How does a small protein hold on to a surface that is neither quite oily nor quite polar? That was the problem posed by this site on rubrerythrin from Bacillaceae. It was mostly helical and rich in tyrosines, whose rings invite nonpolar packing while their hydroxyls need water or a hydrogen-bond partner, and charged side chains lay right beside them.

Here is the target: MYYVNPNSYNQLYRVYEGTYKQVSQAILEAIKGEAAAINFYSRLVKEAPNAKHKKDIAHALEDEKVHLQQFIQLFTTLTGKQPTYQVMQTQYSSYKEGLERAYEDELEAYEDYRNAYLLTQNLAVRDVFFRAMTDEIEHAIRFGFLRSSLS

And here is the starting design, a minibinder of 64 residues in three helices: QSFLAMSREEQKRYVMRAFRAFIKKREEDEDFSDSDDFVSFLRSLGMSDEDIAAAMEVMGELFQ

The predicted pose of the binder on its target:
Amino acid sequence: MYYVNPNSYNQLYRVYEGTYKQVSQAILEAIKGEAAAINFYSRLVKEAPNAKHKKDIAHALEDEKVHLQQFIQLFTTLTGKQPTYQVMQTQYSSYKEGLERAYEDELEAYEDYRNAYLLTQNLAVRDVFFRAMTDEIEHAIRFGFLRSSLS
Amino acid sequence: QSFLAMSREEQKRYVMRAFRAFIKKREEDEDFSDSDDFVSFLRSLGMSDEDIAAAMEVMGELFQ
């Protein structure tokens, strides 16, 4: 073990505290987004016009439930606290609009999760965000295809 | 048991608890105190300079 001068310790602590705050906030935002998506897709799947639409929406819905569980576990492990949040209800006026909104939401989540993945070298955090971001881009493809299949 | 004698997983848990305790202490104090920096906090828990250096390496694994 090498000696590290006191200035290096102070600099390292400030960097690590900064990363901790950014990562914990990113996880909390992910929890909010996943909870909102579960609420949204639970309603949207009931409006599916056929088996293909139902299957794809249900696939995304089940993935979001897993993501929510994983983000909550990550948050409590990192912060020692339970997350507090309200579940936002996504508003839409038609099934077509619902699919378009889901498509846009999934693209935004993909980008947000990629940014969170890049914040840290913590493998447990990176693994959760990597799974989530790769699922979200897959979901965007599913919703885009479903929307394009309608007139 | 000294910090260096802990397993890696024990060291991670210890560092996480110390880190969170320090943040909570800072959040609850309205005024700054002479013990505001994390290294001084670890010393106040009885950690040697060698223990502190090892703890900062564990901090890097957790938060880098």

Every structure and outcome that follows came from a prediction model, so real binding may differ. Each mutant was built on the best binder so far, which I will call the parent, and compared with it.

Asp37Pro, in the loop before the binder's second helix, was predicted to be strongly deleterious. The aspartate had only grazed target Asn10, yet with proline the model could not place the binder reliably. So slight a contact hardly explained the loss; proline may have restricted the backbone where it entered the helix.

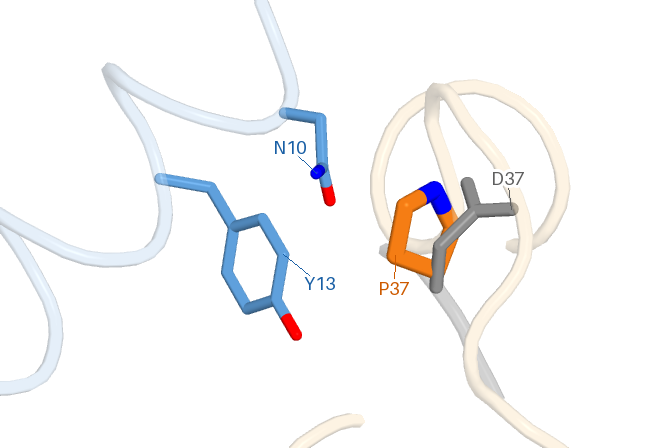
Asp37Pro, with the old side chain in gray, the new one in orange, and target Asn10 and Tyr13 in blue. Dashes in these pictures mark polar contacts in a single prediction; the text follows the consensus of the predictions, so the two can differ.

Asp37Ser, at the same position, was predicted to be neutral. Serine hydrogen-bonded to target Asn10, and binder Phe63 gained a backbone hydrogen bond to target Thr19. Such bonds often just replace bonds to water, which may be why they bought nothing. The parent stayed.

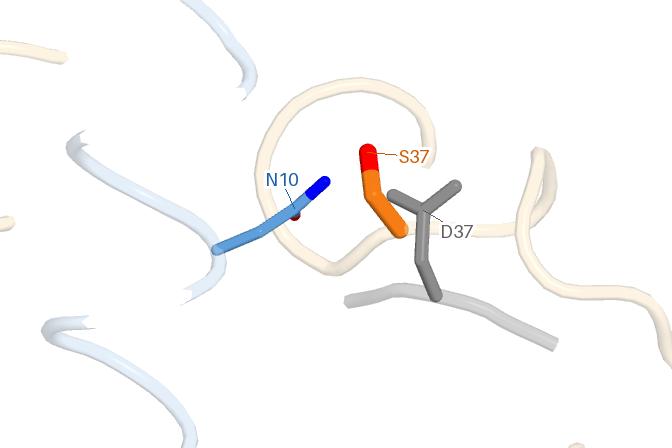
Asp37Ser beside target Asn10.

Arg26Glu, in the first helix, gave a better predicted binder. Arginine had formed a salt bridge with target Glu17 but sat near the like charge of Lys21. Glutamate instead paired with target Arg14 and hydrogen-bonded to Tyr13, though it lay close to the negative Glu17, and binder Met56 lost touch with target Tyr13. The new polar contacts apparently outweighed those costs, and this mutant became the parent.

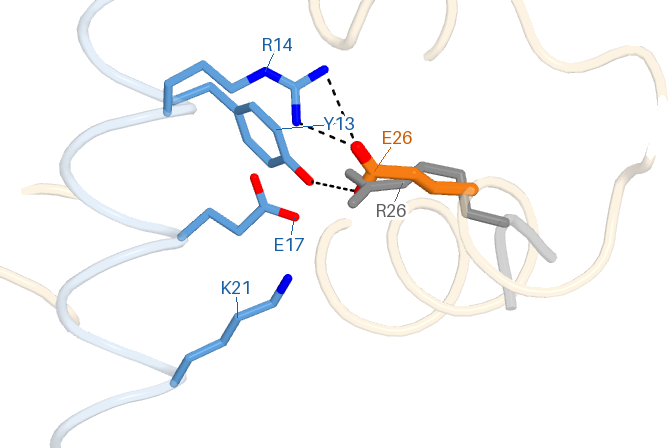
Arg26Glu among target Tyr13, Arg14, Glu17 and Lys21.

Phe19Tyr, also in the first helix, was predicted to impair binding severely. Phenylalanine had rested against target Tyr13, Glu17 and Tyr20, whereas the mutant had no dependable bound arrangement and was dropped. The only difference was a hydroxyl, so I would infer that the spot lacked either room or a polar partner for it.

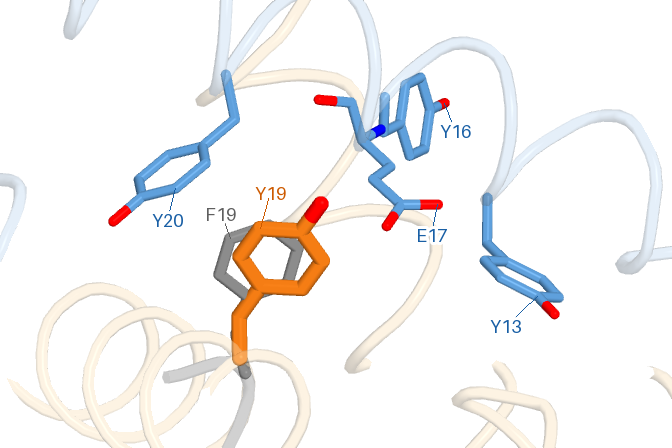
Phe19Tyr with target Tyr13, Tyr16, Glu17 and Tyr20.

Arg20Ala, Asp37Ser and Ala53Phe together made a far poorer predicted binder. In the parent, Arg20 on the first helix hydrogen-bonded to the backbone of target Thr77 and Leu78, binder Asp37 now bonded to target Asn10, and Ala53 on the binder's third helix brushed target Tyr9. The mutant could not be positioned with confidence. Losing the arginine's bonds or crowding in a ring could have been responsible, and the serine, tolerated in the earlier parent, could not be cleared either.

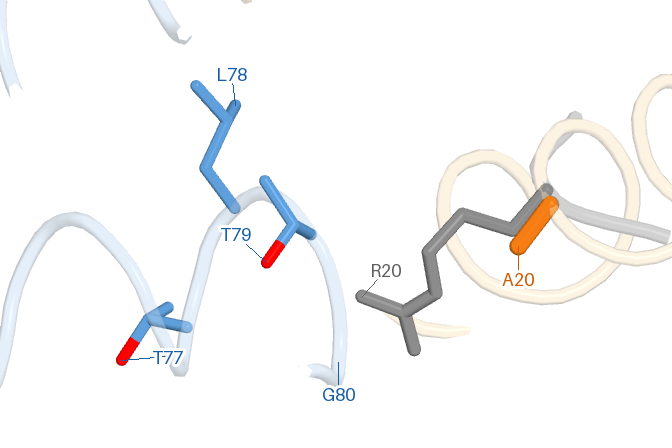
Arg20Ala, with the mutant laid onto the parent's pose, near target Thr77, Leu78, Thr79 and Gly80.

Ile23Asn, Glu26Lys and Asp37Thr left predicted binding about where it was. Binder position 23, in the first helix, traded packing on target Tyr20 for a hydrogen bond to Tyr13. The lysine paired with target Glu17 in place of the glutamate's contacts. Threonine still touched target Asn10 but made no hydrogen bond, and the backbone bonds from binder Phe38 and Val39 to that asparagine disappeared. Gains and losses may have cancelled, and none of these mutations was kept.

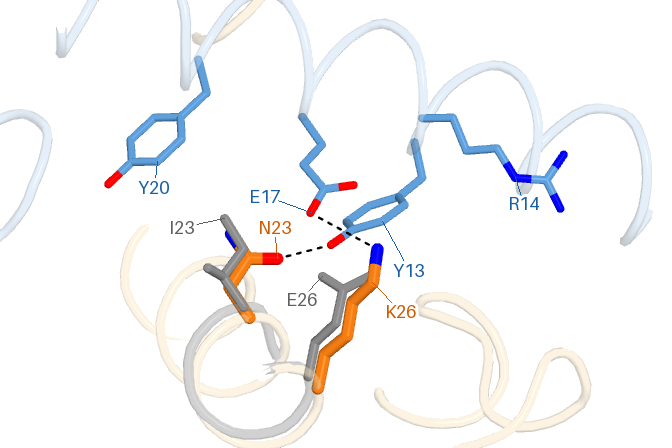
Glu26Lys and Ile23Asn facing target Tyr13, Arg14, Glu17 and Tyr20.

The combination of Glu26Leu, Asp37Glu and Ala53Met was predicted to be highly deleterious, and no credible complex emerged. Leucine could not reproduce the polar contacts with target Tyr13 and Arg14, glutamate lengthened the side chain that had met target Asn10, and methionine added bulk near target Tyr9. Any of them might have contributed.

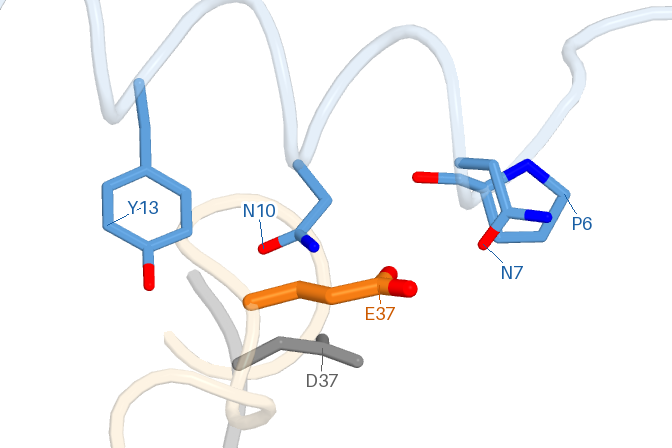
Asp37Glu near target Pro6, Asn7, Asn10 and Tyr13.

With Phe22Tyr, Met56Gln and Phe63Ala, the design was a much poorer predicted binder. Binder Phe22, in the first helix, had leaned on target Tyr13. From the third helix, the methionine had met target Tyr9, Leu12 and Tyr16, and binder Phe63 had covered target Tyr16 and Tyr20. Each mutation made a nonpolar contact residue smaller or more polar, but the mutant's placement was too uncertain to apportion blame.

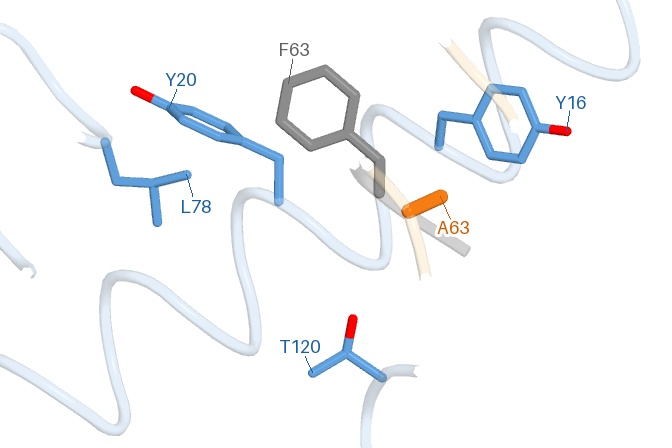
Phe63Ala, superimposed on the parent's pose, with target Tyr16, Tyr20, Leu78 and Thr120.

Gln64Asn, at the binder's C terminus, came out neutral in the prediction and was not carried forward. The main-chain hydrogen bond with target Gln121 persisted, joined by a backbone bond to target Thr120 and contact with Tyr16. A residue that binds through its backbone would plausibly care little about a shorter side chain.

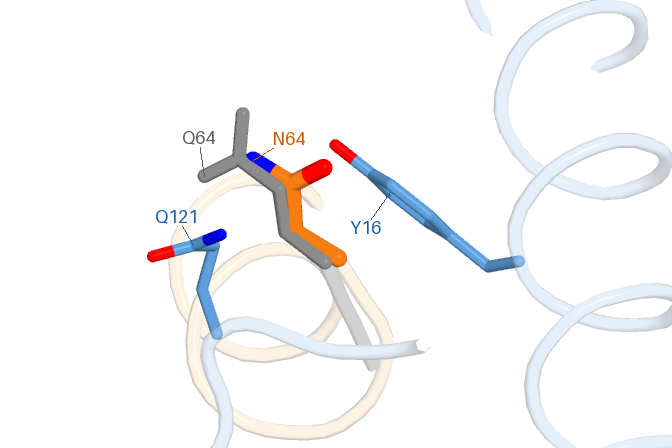
Gln64Asn alongside target Tyr16 and Gln121.

Phe63Asn was predicted to impair binding greatly. The ring had lain against target Tyr16 and Tyr20, and with a small amide in its place the model found no convincing way to seat the binder. That suggested a need for broad nonpolar surface at the end of the third helix.

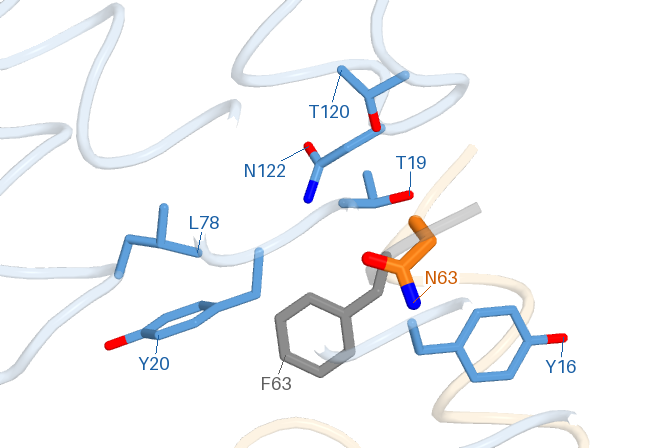
Phe63Asn, overlaid on the parent's pose, amid target Tyr16, Thr19, Tyr20, Leu78, Thr120 and Asn122.

Met56Phe was predicted to be beneficial. Both side chains touched target Tyr9 and Leu12, but the ring reached Tyr13 where methionine had reached Tyr16. Elsewhere, binder Phe19, Val39 and Asp49 gained contacts with target Tyr16, Pro6 and Val4, respectively. A rigid, flat side chain may have fitted better among the tyrosines and settled its neighbors. This became the parent.

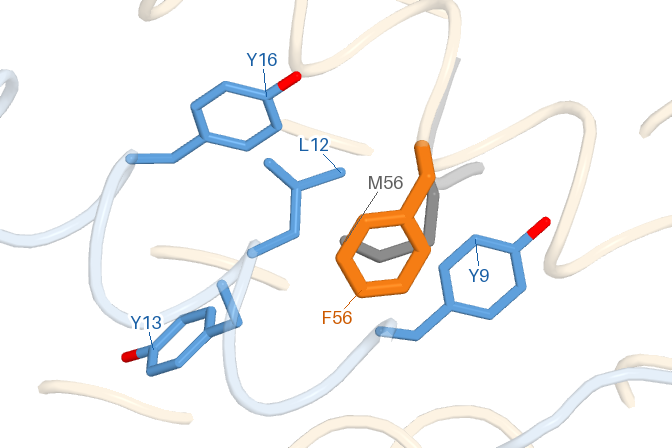
Met56Phe against target Tyr9, Leu12, Tyr13 and Tyr16.

Phe19Met yielded a better predicted binder and was carried forward. Methionine kept the contacts with target Tyr13 and Tyr20 while giving up Tyr16 and Glu17. Meanwhile, binder Arg20 gained a hydrogen bond to the backbone of target Thr79, and binder Phe63 came to rest on target Thr19 and Leu78. Recall the tyrosine tried here: perhaps a slimmer, flexible nonpolar chain let the surfaces close in a way that a longer, hydroxyl-bearing ring could not.

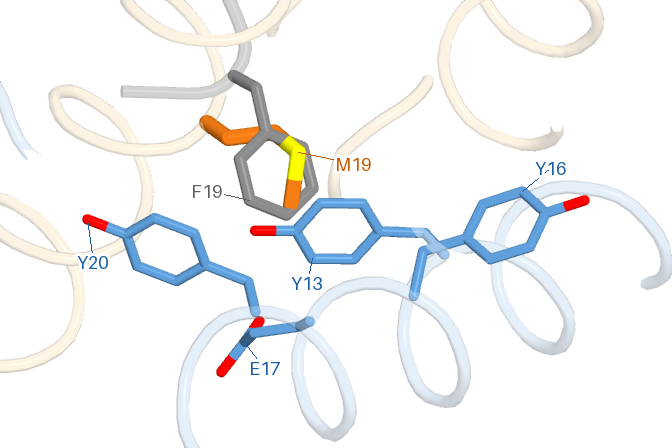
Phe19Met with target Tyr13, Tyr16, Glu17 and Tyr20.

Phe22Tyr, on its own, made no appreciable difference to predicted binding. Either ring lay against target Tyr13, so the hydroxyl presumably found room here, unlike at binder position 19. The parent kept its phenylalanine.

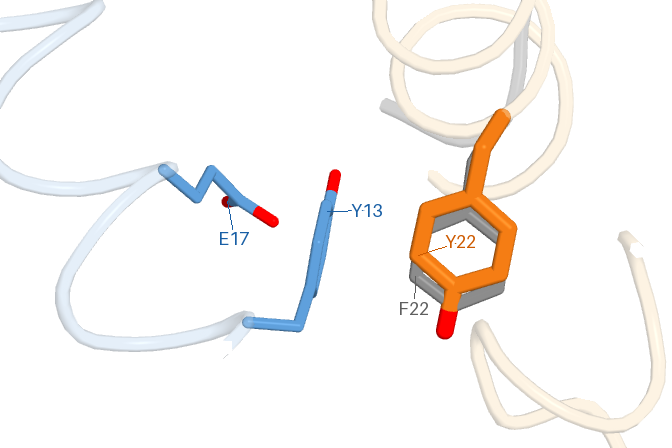
Phe22Tyr next to target Tyr13 and Glu17.

Phe63Ala, on its own, was predicted to be severely deleterious. By now the ring touched target Tyr16, Thr19, Tyr20 and Leu78, a spread that a methyl group could hardly cover, and the modelled complex became unreliable. This agreed with the asparagine result and suggested that Phe63Ala could have sufficed to sink the earlier triple mutant containing it.

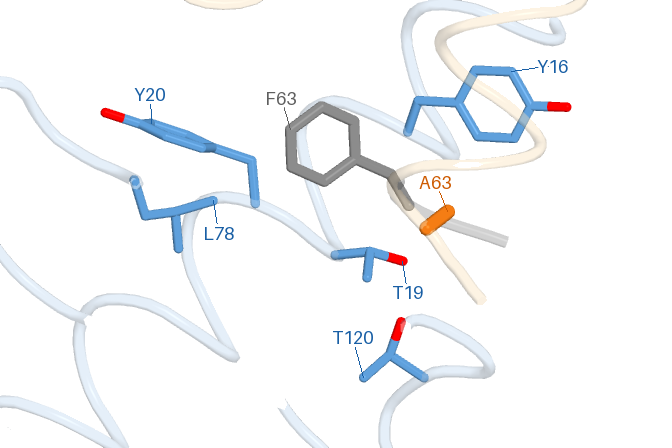
Phe63Ala, placed in the parent's pose, with target Tyr16, Thr19, Tyr20, Leu78 and Thr120.

Met16Leu, Met47Leu and Met59Leu were together predicted to improve binding, and the mutant became the parent. Binder position 16, in the first helix, still touched target Leu78, and position 59, in the third, still touched target Tyr16. Loop position 47 had no consistent target contact either way, and binder Asp49 lost contact with target Tyr2. These contacts did not explain the gain. Leucine's lower flexibility may have helped, but no single mutation could be credited.

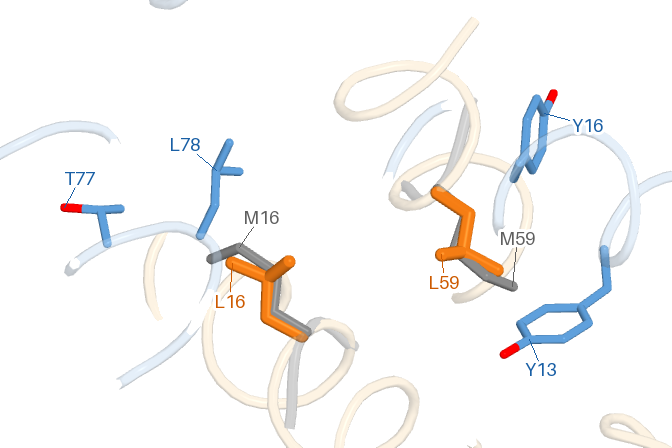
Met16Leu and Met59Leu with target Tyr13, Tyr16, Thr77 and Leu78.

Glu61Asn, in the third helix, was neither a better nor a poorer predicted binder, so the parent stood. Both side chains merely skimmed target Asn122, which probably left little for the charge to do.

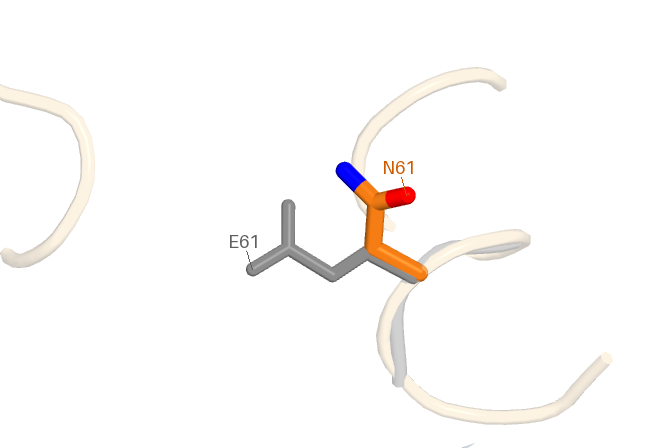
Glu61Asn, with no target residue near enough to draw.

Glu61Lys was predicted to be neutral and was not adopted. Lysine stayed just as marginal to target Asn122, while binder Ala53 gained contact with target Tyr2 and binder Leu16 slipped off target Leu78. Even reversing the charge seemed to matter little at this edge.

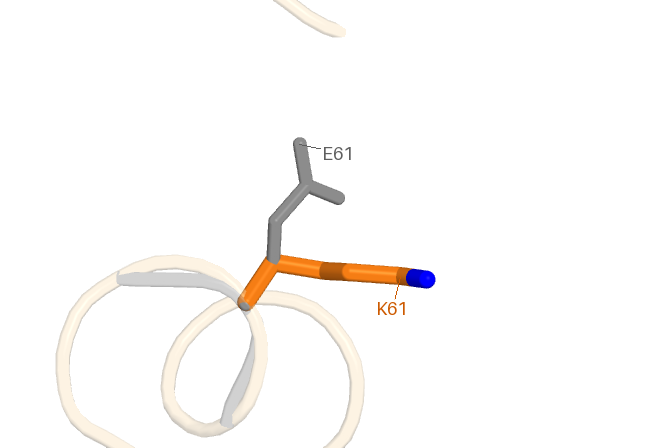
Glu61Lys, with no target residue within drawing range.

Glu50Leu, early in the third helix, left predicted binding essentially unchanged. Glutamate had scarcely reached target Met1, whereas leucine packed against target Tyr2, as did binder Ala53. The target's N terminus may have been too mobile to reward that packing, and the parent was retained.

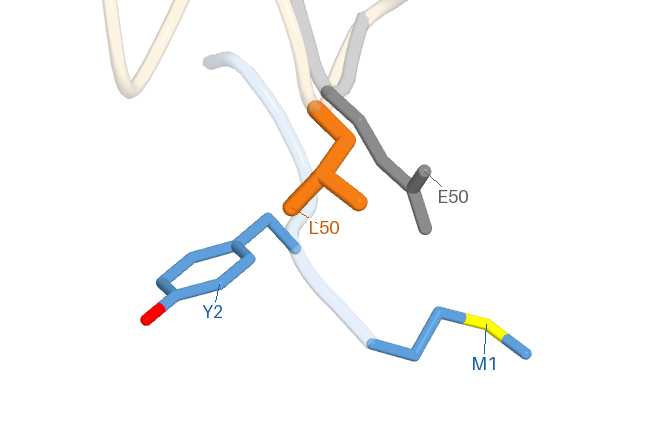
Glu50Leu beside target Met1 and Tyr2.

The best design overall, a far better predicted binder than the start, was this: QSFLAMSREEQKRYVLRAMRAFIKKEEEDEDFSDSDDFVSFLRSLGLSDEDIAAAFEVLGELFQ

It carried Met16Leu, Phe19Met, Arg26Glu, Met47Leu, Met56Phe and Met59Leu, and its interface was modelled with confidence.

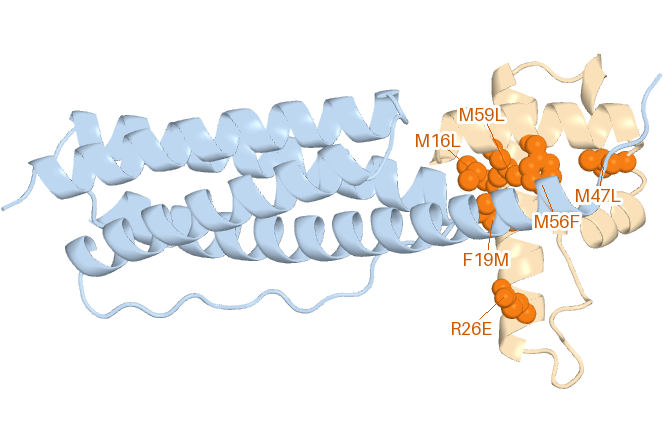
The whole final complex, with the target in pale blue, the binder in pale orange, and side chains that differ from the start as orange spheres.

So what did this target want? The predictions favored nonpolar side chains laid along its Tyr9, Tyr13, Tyr16 and Tyr20. On the binder, that meant phenylalanine at 63 and 56, methionine at 19, and either phenylalanine or tyrosine at 22. Leucines at 16, 47 and 59 were favored as a set, and binder Ile23, Val39 and Ile52 added packing without being tested singly.

Around that core, the favored design made hydrogen bonds from its Arg20 to the backbone of target Leu78 and Thr79, from residues 37 to 39 to target Asn10, and from its C-terminal backbone to target Thr120 through Asn122. Glutamate was preferred to arginine at binder position 26, although its salt bridge was absent from the final model, leaving the reason uncertain. Binder positions 50, 61 and 64 tolerated what was tried, and extra contacts at the edges brought no predicted gain. What the predictions argued against most clearly was proline at 37, tyrosine at 19, and a small or polar replacement for the ring at 63.